# Minibinder variants against heat shock protein HslJ

The target was heat shock protein HslJ from Intrasporangiaceae.

Target sequence: MTENVADNTAGNTAGNTAGNAIHGTEWTVQELGGEVTAPPKPQLSFGADGRLTGTTGVNRLMGEFEVRDGLLVVGNAATTRMAGPPEAMAQEQRLLELLGAEQAFVITGDRLEIGDGEAAALLVRPSIQPVPGEAAAGGAGSAETA

Starting binder sequence: SNSAGFSALMKDPGFADFFAENFNYIGDKDEALDKLEDYFDKMIKDGKITEDDKDELMDFFDPEIAKWIAYYEAQQ

Backbone model:
Amino acid sequence: MTENVADNTAGNTAGNTAGNAIHGTEWTVQELGGEVTAPPKPQLSFGADGRLTGTTGVNRLMGEFEVRDGLLVVGNAATTRMAGPPEAMAQEQRLLELLGAEQAFVITGDRLEIGDGEAAALLVRPSIQPVPGEAAAGGAGSAETA
Amino acid sequence: SNSAGFSALMKDPGFADFFAENFNYIGDKDEALDKLEDYFDKMIKDGKITEDDKDELMDFFDPEIAKWIAYYEAQQ
């Protein structure tokens, strides 16, 4: 009944999947499960060749990934096994559990969301991530708080 | 892509322990690469990877270890 949407693909195709190119990208995990991540923040690199590398904030991570039917799938993975504070270890576990399941993902500009619920991760590109006490201290911080 | 050697590495039951024991803090890239080379040589001896696989893995790990060292130094 209301499904008869006019199929007008001739106009503007801005919705074409340019934002779904995860291969060859690097990210900092800014939020995880609705909580701002504790420093050191986790980082993930999705290599052009299907190799995942990064840090959980506590441990180094490496593995394989692919995009299958639009879902991010992380295969075999290895981590170091350092111990950290309880908050950081819980953060690591949440990240690894998220990556251990097939996940929807969406790239919107400089943001990547992995997952679609309360356990989801929000990632930001490193080039726009505020670096504590460096590039943002003199300029952007003053302007925004004014 | 280097899927065969990398996949064999990720599936190797000893790699997780080796990685954990040797790569928590990396202050010397050459030392880390030497340990990887030794590990890969054992995998070759066991018939798990080829010499070509080892070459590709060493090429992969060289810049990755540099990134890991840079990340660690940025935390200090």

All structures and changes in binding described here were predicted by computation, not measured.

1. F61Y and K67L, both in helix 4 of the binder, gave a large predicted loss, and the starting design remained the parent. F61 had rested against target M62, and K67 had formed a salt bridge with target E26. The variant could not be placed reliably on the target. Either the hydroxyl added at a nonpolar contact or the lost charge pair may have been responsible.

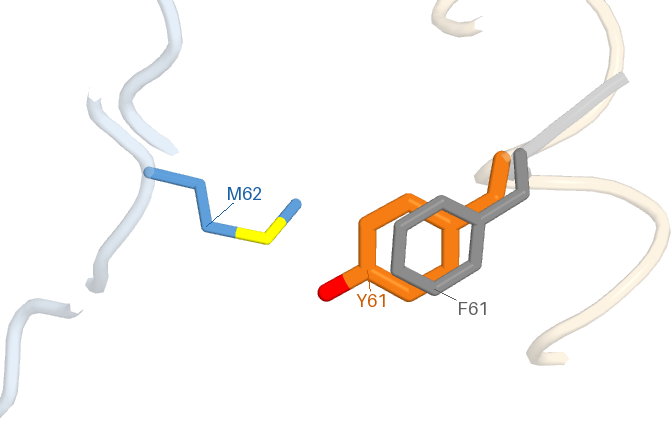
F61Y near target M62, with the variant overlaid on the parent's pose, the old side chain in gray, the new one in orange and the target residue in blue. Each close-up shows one of several predicted models, with close polar atoms joined by dashes; a bond that most other predictions lack is treated as absent in the text.

2. F6M, in helix 1, was far inferior to the parent by the score and was dropped. The phenyl ring had lain across target R51, M62, G63 and E64, whereas methionine reached only R51. Binder W68 also lost contact with target M62. Glycine leaves the strand backbone exposed, and a flat ring probably covers such a surface better than a flexible chain does.

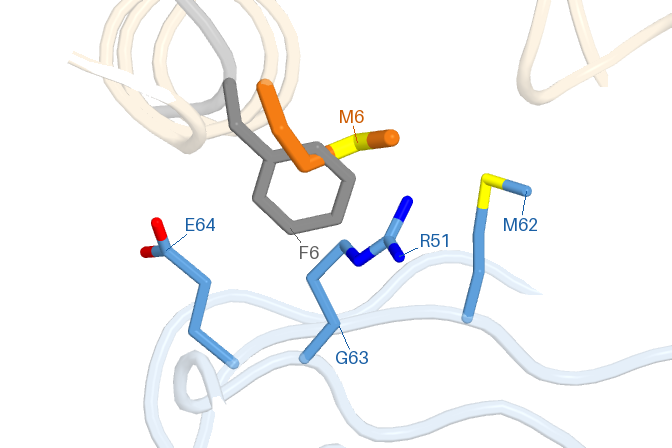
F6M with target R51, M62, G63 and E64.

3. G27V, in a binder loop, was computed to be favorable, and this variant became the parent. Neither residue made lasting contact with the target, but binder Y25 gained a hydrogen bond to the backbone of target A83, and binder Y72 came against target M82. Valine restricts the backbone more than glycine, so it may have acted indirectly by shaping the loop.

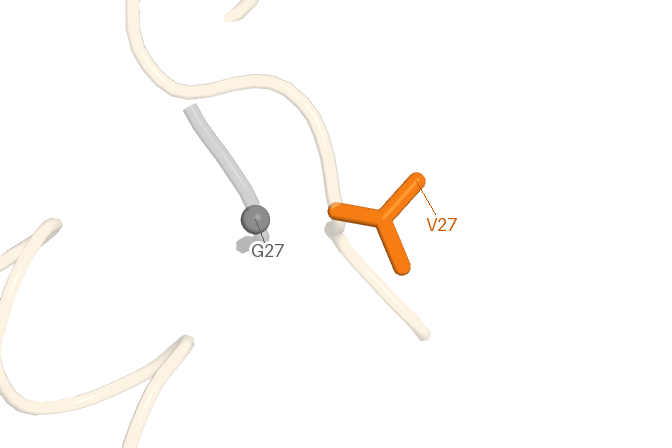
G27V, with no target residue near enough to be shown.

4. With F60I, in helix 4, the modelled interaction got weaker, and the parent was kept. Phenylalanine had spanned target R51 and T53, while isoleucine touched only R51. Binder M10 also came away from target M62. The shorter, branched side chain apparently could not cover both strand residues.

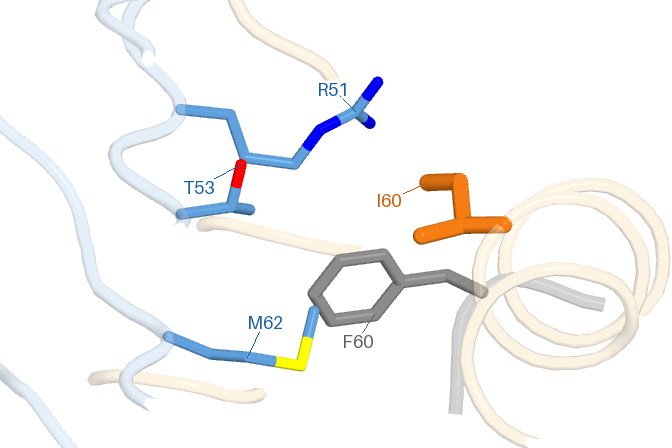
F60I with target R51, T53 and M62.

5. S3N, in the binder's N-terminal loop, produced a predicted gain and was carried forward alongside G27V. Serine had only grazed target R51. Asparagine formed hydrogen bonds with that residue and with the backbone of target D49, and binder E56 gained a salt bridge to target R51. The amide reaches farther than a serine hydroxyl and has separate donor and acceptor groups, which likely suited this polar patch.

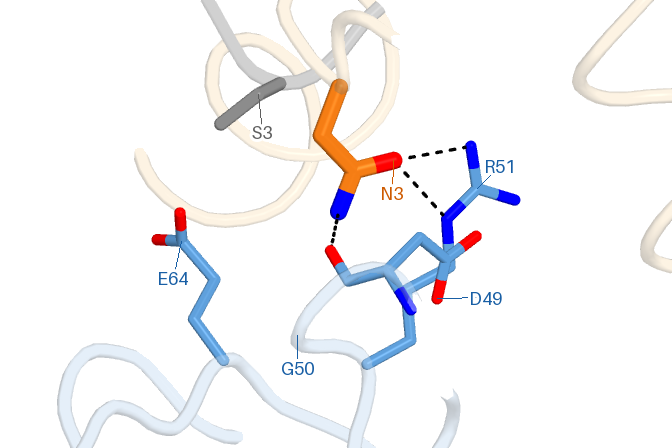
S3N with target D49, G50, R51 and E64.

6. Y72K, in helix 4, left the score about level and was not adopted. A marginal contact between tyrosine and target R60 gave way to an equally marginal one between lysine and target M82, and binder W68 lost its contact with target M62. Position 72 seemed to contribute little in this parent.

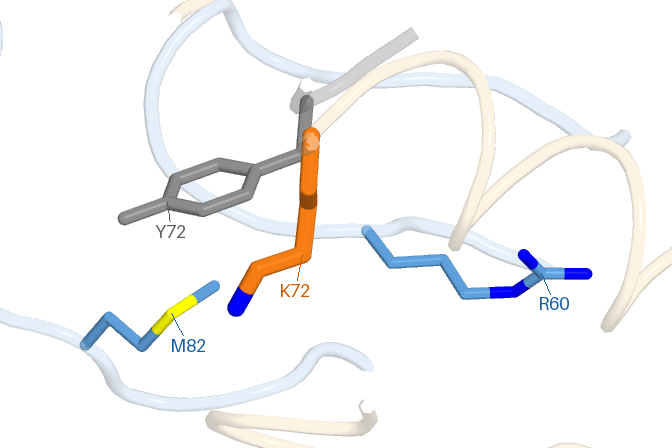
Y72K with target R60 and M82.

7. D17Q and F19I, both in helix 2, made a variant superior by the score, and both passed into the new parent. Glutamine gave up the salt bridge from D17 to target R81. F19 had touched target R60, M62, A78, T79 and T80, of which isoleucine kept A78 and T80. Elsewhere, binder A16 met target A78, binder W68 met target T80, and binder Y71 formed a hydrogen bond to target T55. The smaller residue at 19 may have let the helices settle closer to the target, but neither substitution was tested alone.

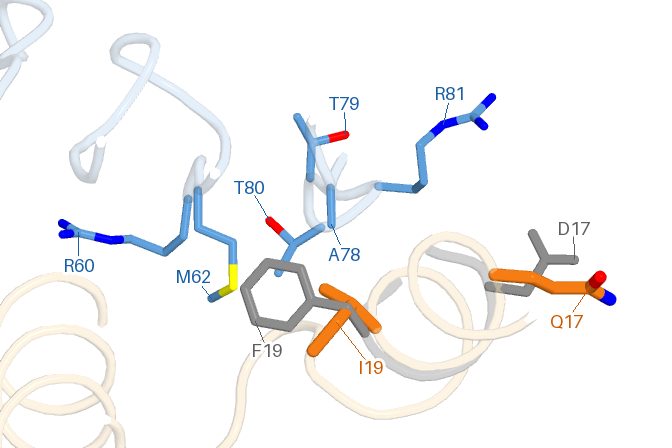
D17Q and F19I with target R60, M62, A78, T79, T80 and R81.

8. F61V, in helix 4, was computed to be highly unfavorable and was discarded. The parent's ring sat against target M62, and with valine no dependable binding arrangement emerged. Valine is nonpolar but much shorter. Taken with the earlier variant containing F61Y, this suggests that the site needs both the size of phenylalanine and, less certainly, its nonpolar tip.

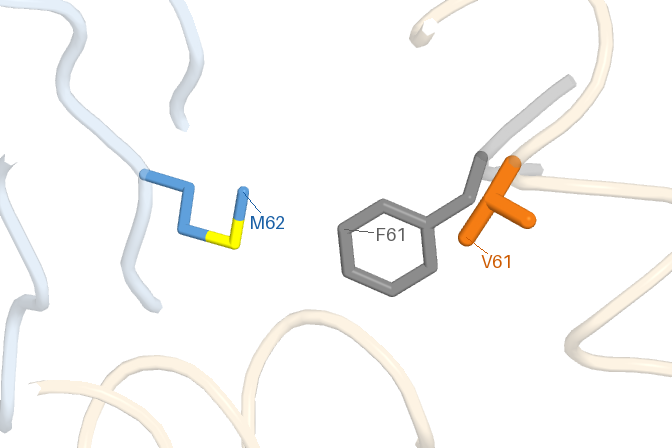
F61V near target M62, with the variant overlaid on the parent's pose.

9. F15L in helix 2 and Y25F in the following loop together brought a large predicted loss, leaving the parent unchanged. F15 had contacted target M62 and A78, and Y25 had leaned on target M82. The variant's position on the target was too uncertain to assign contacts. Both substitutions preserved hydrophobic character, but one removed a ring and the other a hydroxyl, and their effects could not be separated.

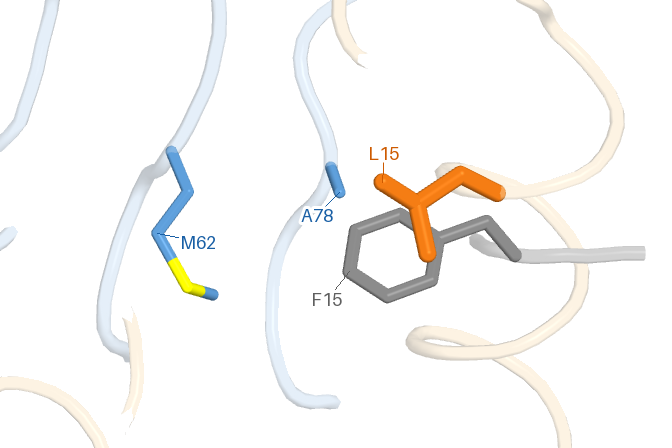
F15L with target M62 and A78.

10. A16L, in helix 2, was inferior by the score and was not retained. Leucine touched target A78 just as alanine had, and binder F6 even gained a contact with target M62. The contacts did not explain the result, although the extra bulk may have been awkward where the helix approaches the target.

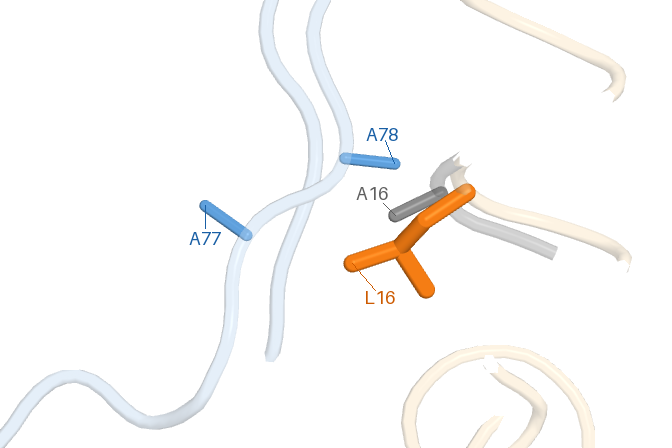
A16L with target A77 and A78.

11. When N24E and Y25M were made in the loop after helix 2, the modelled interaction got much weaker, and neither was kept. N24 had hydrogen-bonded to the backbone of target R81 and lain against both R81 and M82, while Y25 also contacted target M82. Glutamate merely brushed M82, and methionine made no persistent contact. The loop's hold on the target was nearly gone, which probably accounts for the loss, though each substitution's share is unknown.

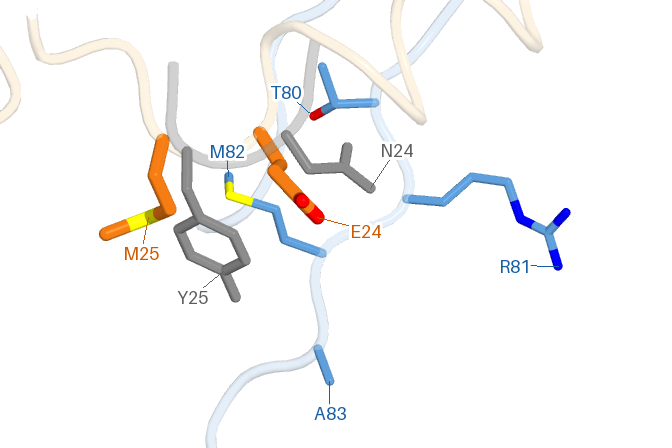
N24E and Y25M with target T80, R81, M82 and A83.

12. W68Y, in helix 4, was computed to be unfavorable, so tryptophan stayed. Its indole had covered target R60, M62 and T80, whereas tyrosine touched target R60 and M82. Binder A16 also lost target A78, and binder Y72 lost target R60 and M82. The broader ring system seemed to fill the centre of the interface better and to help seat other contacts.

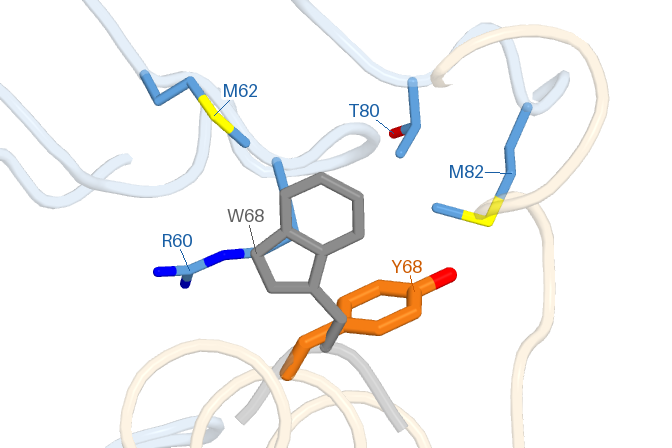
W68Y with target R60, M62, T80 and M82.

13. F6E, in helix 1, led to a large predicted loss and was rejected. In this parent the ring lay on target R51, G63 and E64, but the variant yielded no trustworthy model of the complex. Glutamate could in principle pair with target R51, yet it removed the flat nonpolar surface and may also have been repelled by target E64.

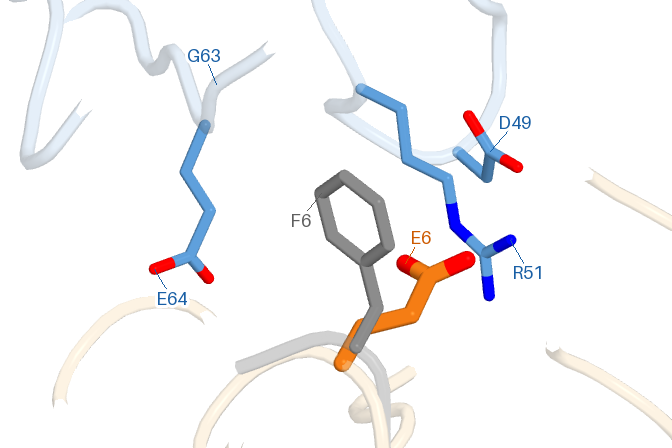
F6E with target D49, R51, G63 and E64, with the variant overlaid on the parent's pose.

14. F6L, at the same position, was far inferior by the score and was also set aside. Leucine kept the contacts with target R51 and E64 but missed G63. Methionine had failed to reach that glycine too, which supports the inference that this site needs the shape of a ring as well as hydrophobicity.

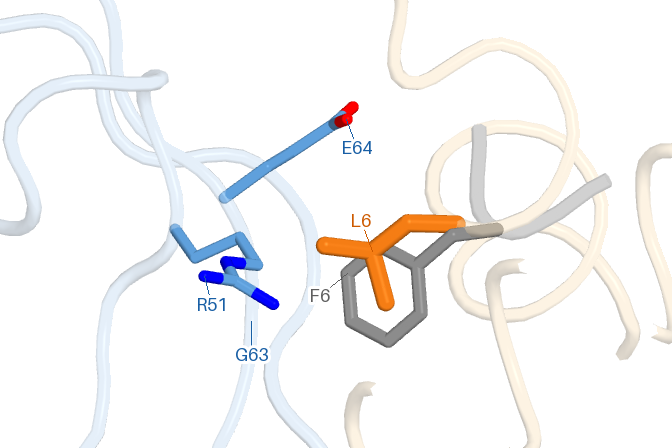
F6L with target R51, G63 and E64.

15. F60E, in helix 4, weakened the modelled interaction, and the parent stood. Glutamate formed a salt bridge with target R51 in place of the ring's packing against target R51 and T53. The binder's own E64 also lost contact with target T53. As with isoleucine, position 60 no longer covered T53, and the new charge pair apparently did not compensate.

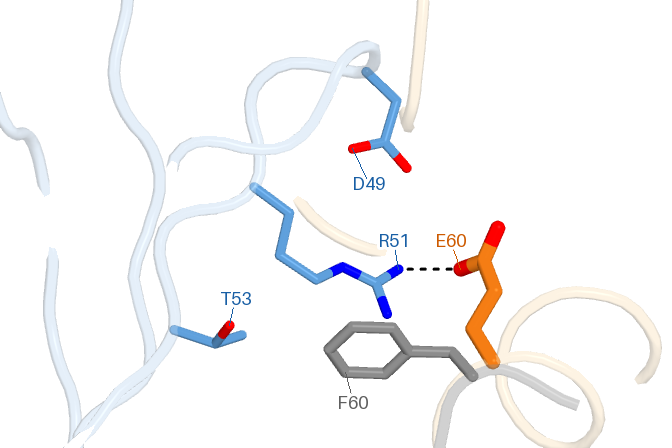
F60E with target D49, R51 and T53.

16. N3Y, in the N-terminal loop, resulted in a predicted loss, so asparagine was retained. Tyrosine spread over target D49, G50, R51 and E64 and hydrogen-bonded to the last of these. However, it gave up asparagine's hydrogen bonds to target R51 and the D49 backbone. Those particular bonds, which serine also lacked, appeared to matter more than broad coverage.

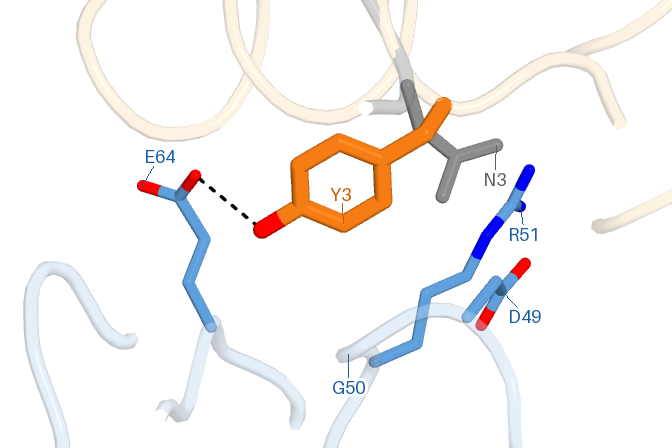
N3Y with target D49, G50, R51 and E64.

17. K11Y in helix 1, combined with A20H in helix 2, was computed to be strongly unfavorable and was not carried forward. Tyrosine settled against target N76, which lysine had scarcely reached, and histidine kept alanine's contact with target R81. Elsewhere, binder A16, N24 and W68 lost their packing against target A78, R81 and T80, respectively. Added bulk may have propped the binder away from this stretch, but either substitution could have been the cause.

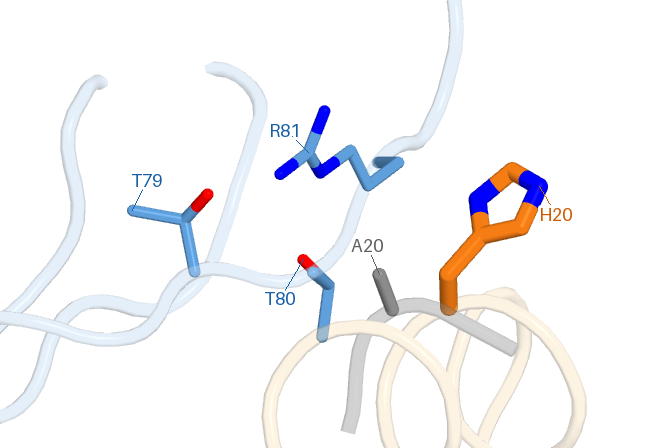
A20H with target T79, T80 and R81.

The best design overall was variant 7, which carried S3N, D17Q, F19I and G27V. It was far superior to the starting design by the score, and its interface was predicted with confidence.

Final binder sequence: SNNAGFSALMKDPGFAQFIAENFNYIVDKDEALDKLEDYFDKMIKDGKITEDDKDELMDFFDPEIAKWIAYYEAQQ

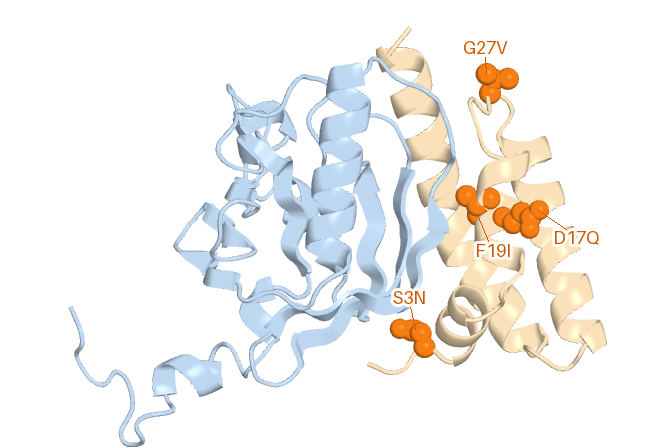
The whole final complex, with the target in pale blue, the binder in pale orange and the side chains that differ from the start as orange spheres.

For this target, the predictions favored a binder that lays aromatic side chains across the strand surface. The clearest cases were binder F6 over target R51, G63 and E64, binder F60 over target R51 and T53, binder F61 on target M62, and binder W68 across target R60, M62 and T80. Binder M10 and F15 completed the nonpolar cluster around target M62, although neither was changed alone.

Around that core, the predictions favored well-placed hydrogen bonds and compact side chains. Asparagine suited binder position 3, where it bonded to target R51 and the D49 backbone. Binder N24 and Y25 held the target loop at R81 and M82, and binder Y71 bonded to target T55 and the G57 backbone. Along target A78 to R81, the best design presented the small or medium nonpolar residues A16, I19 and A20, and valine at binder position 27 helped without direct contact.

The predictions argued against replacing the core rings with aliphatic or acidic residues, even when a salt bridge formed, and against shrinking binder W68 or enlarging binder A16. On the evidence of paired substitutions only, they also advised caution with changes to binder F15, N24 and Y25, and with bulky rings at binder positions 11 and 20.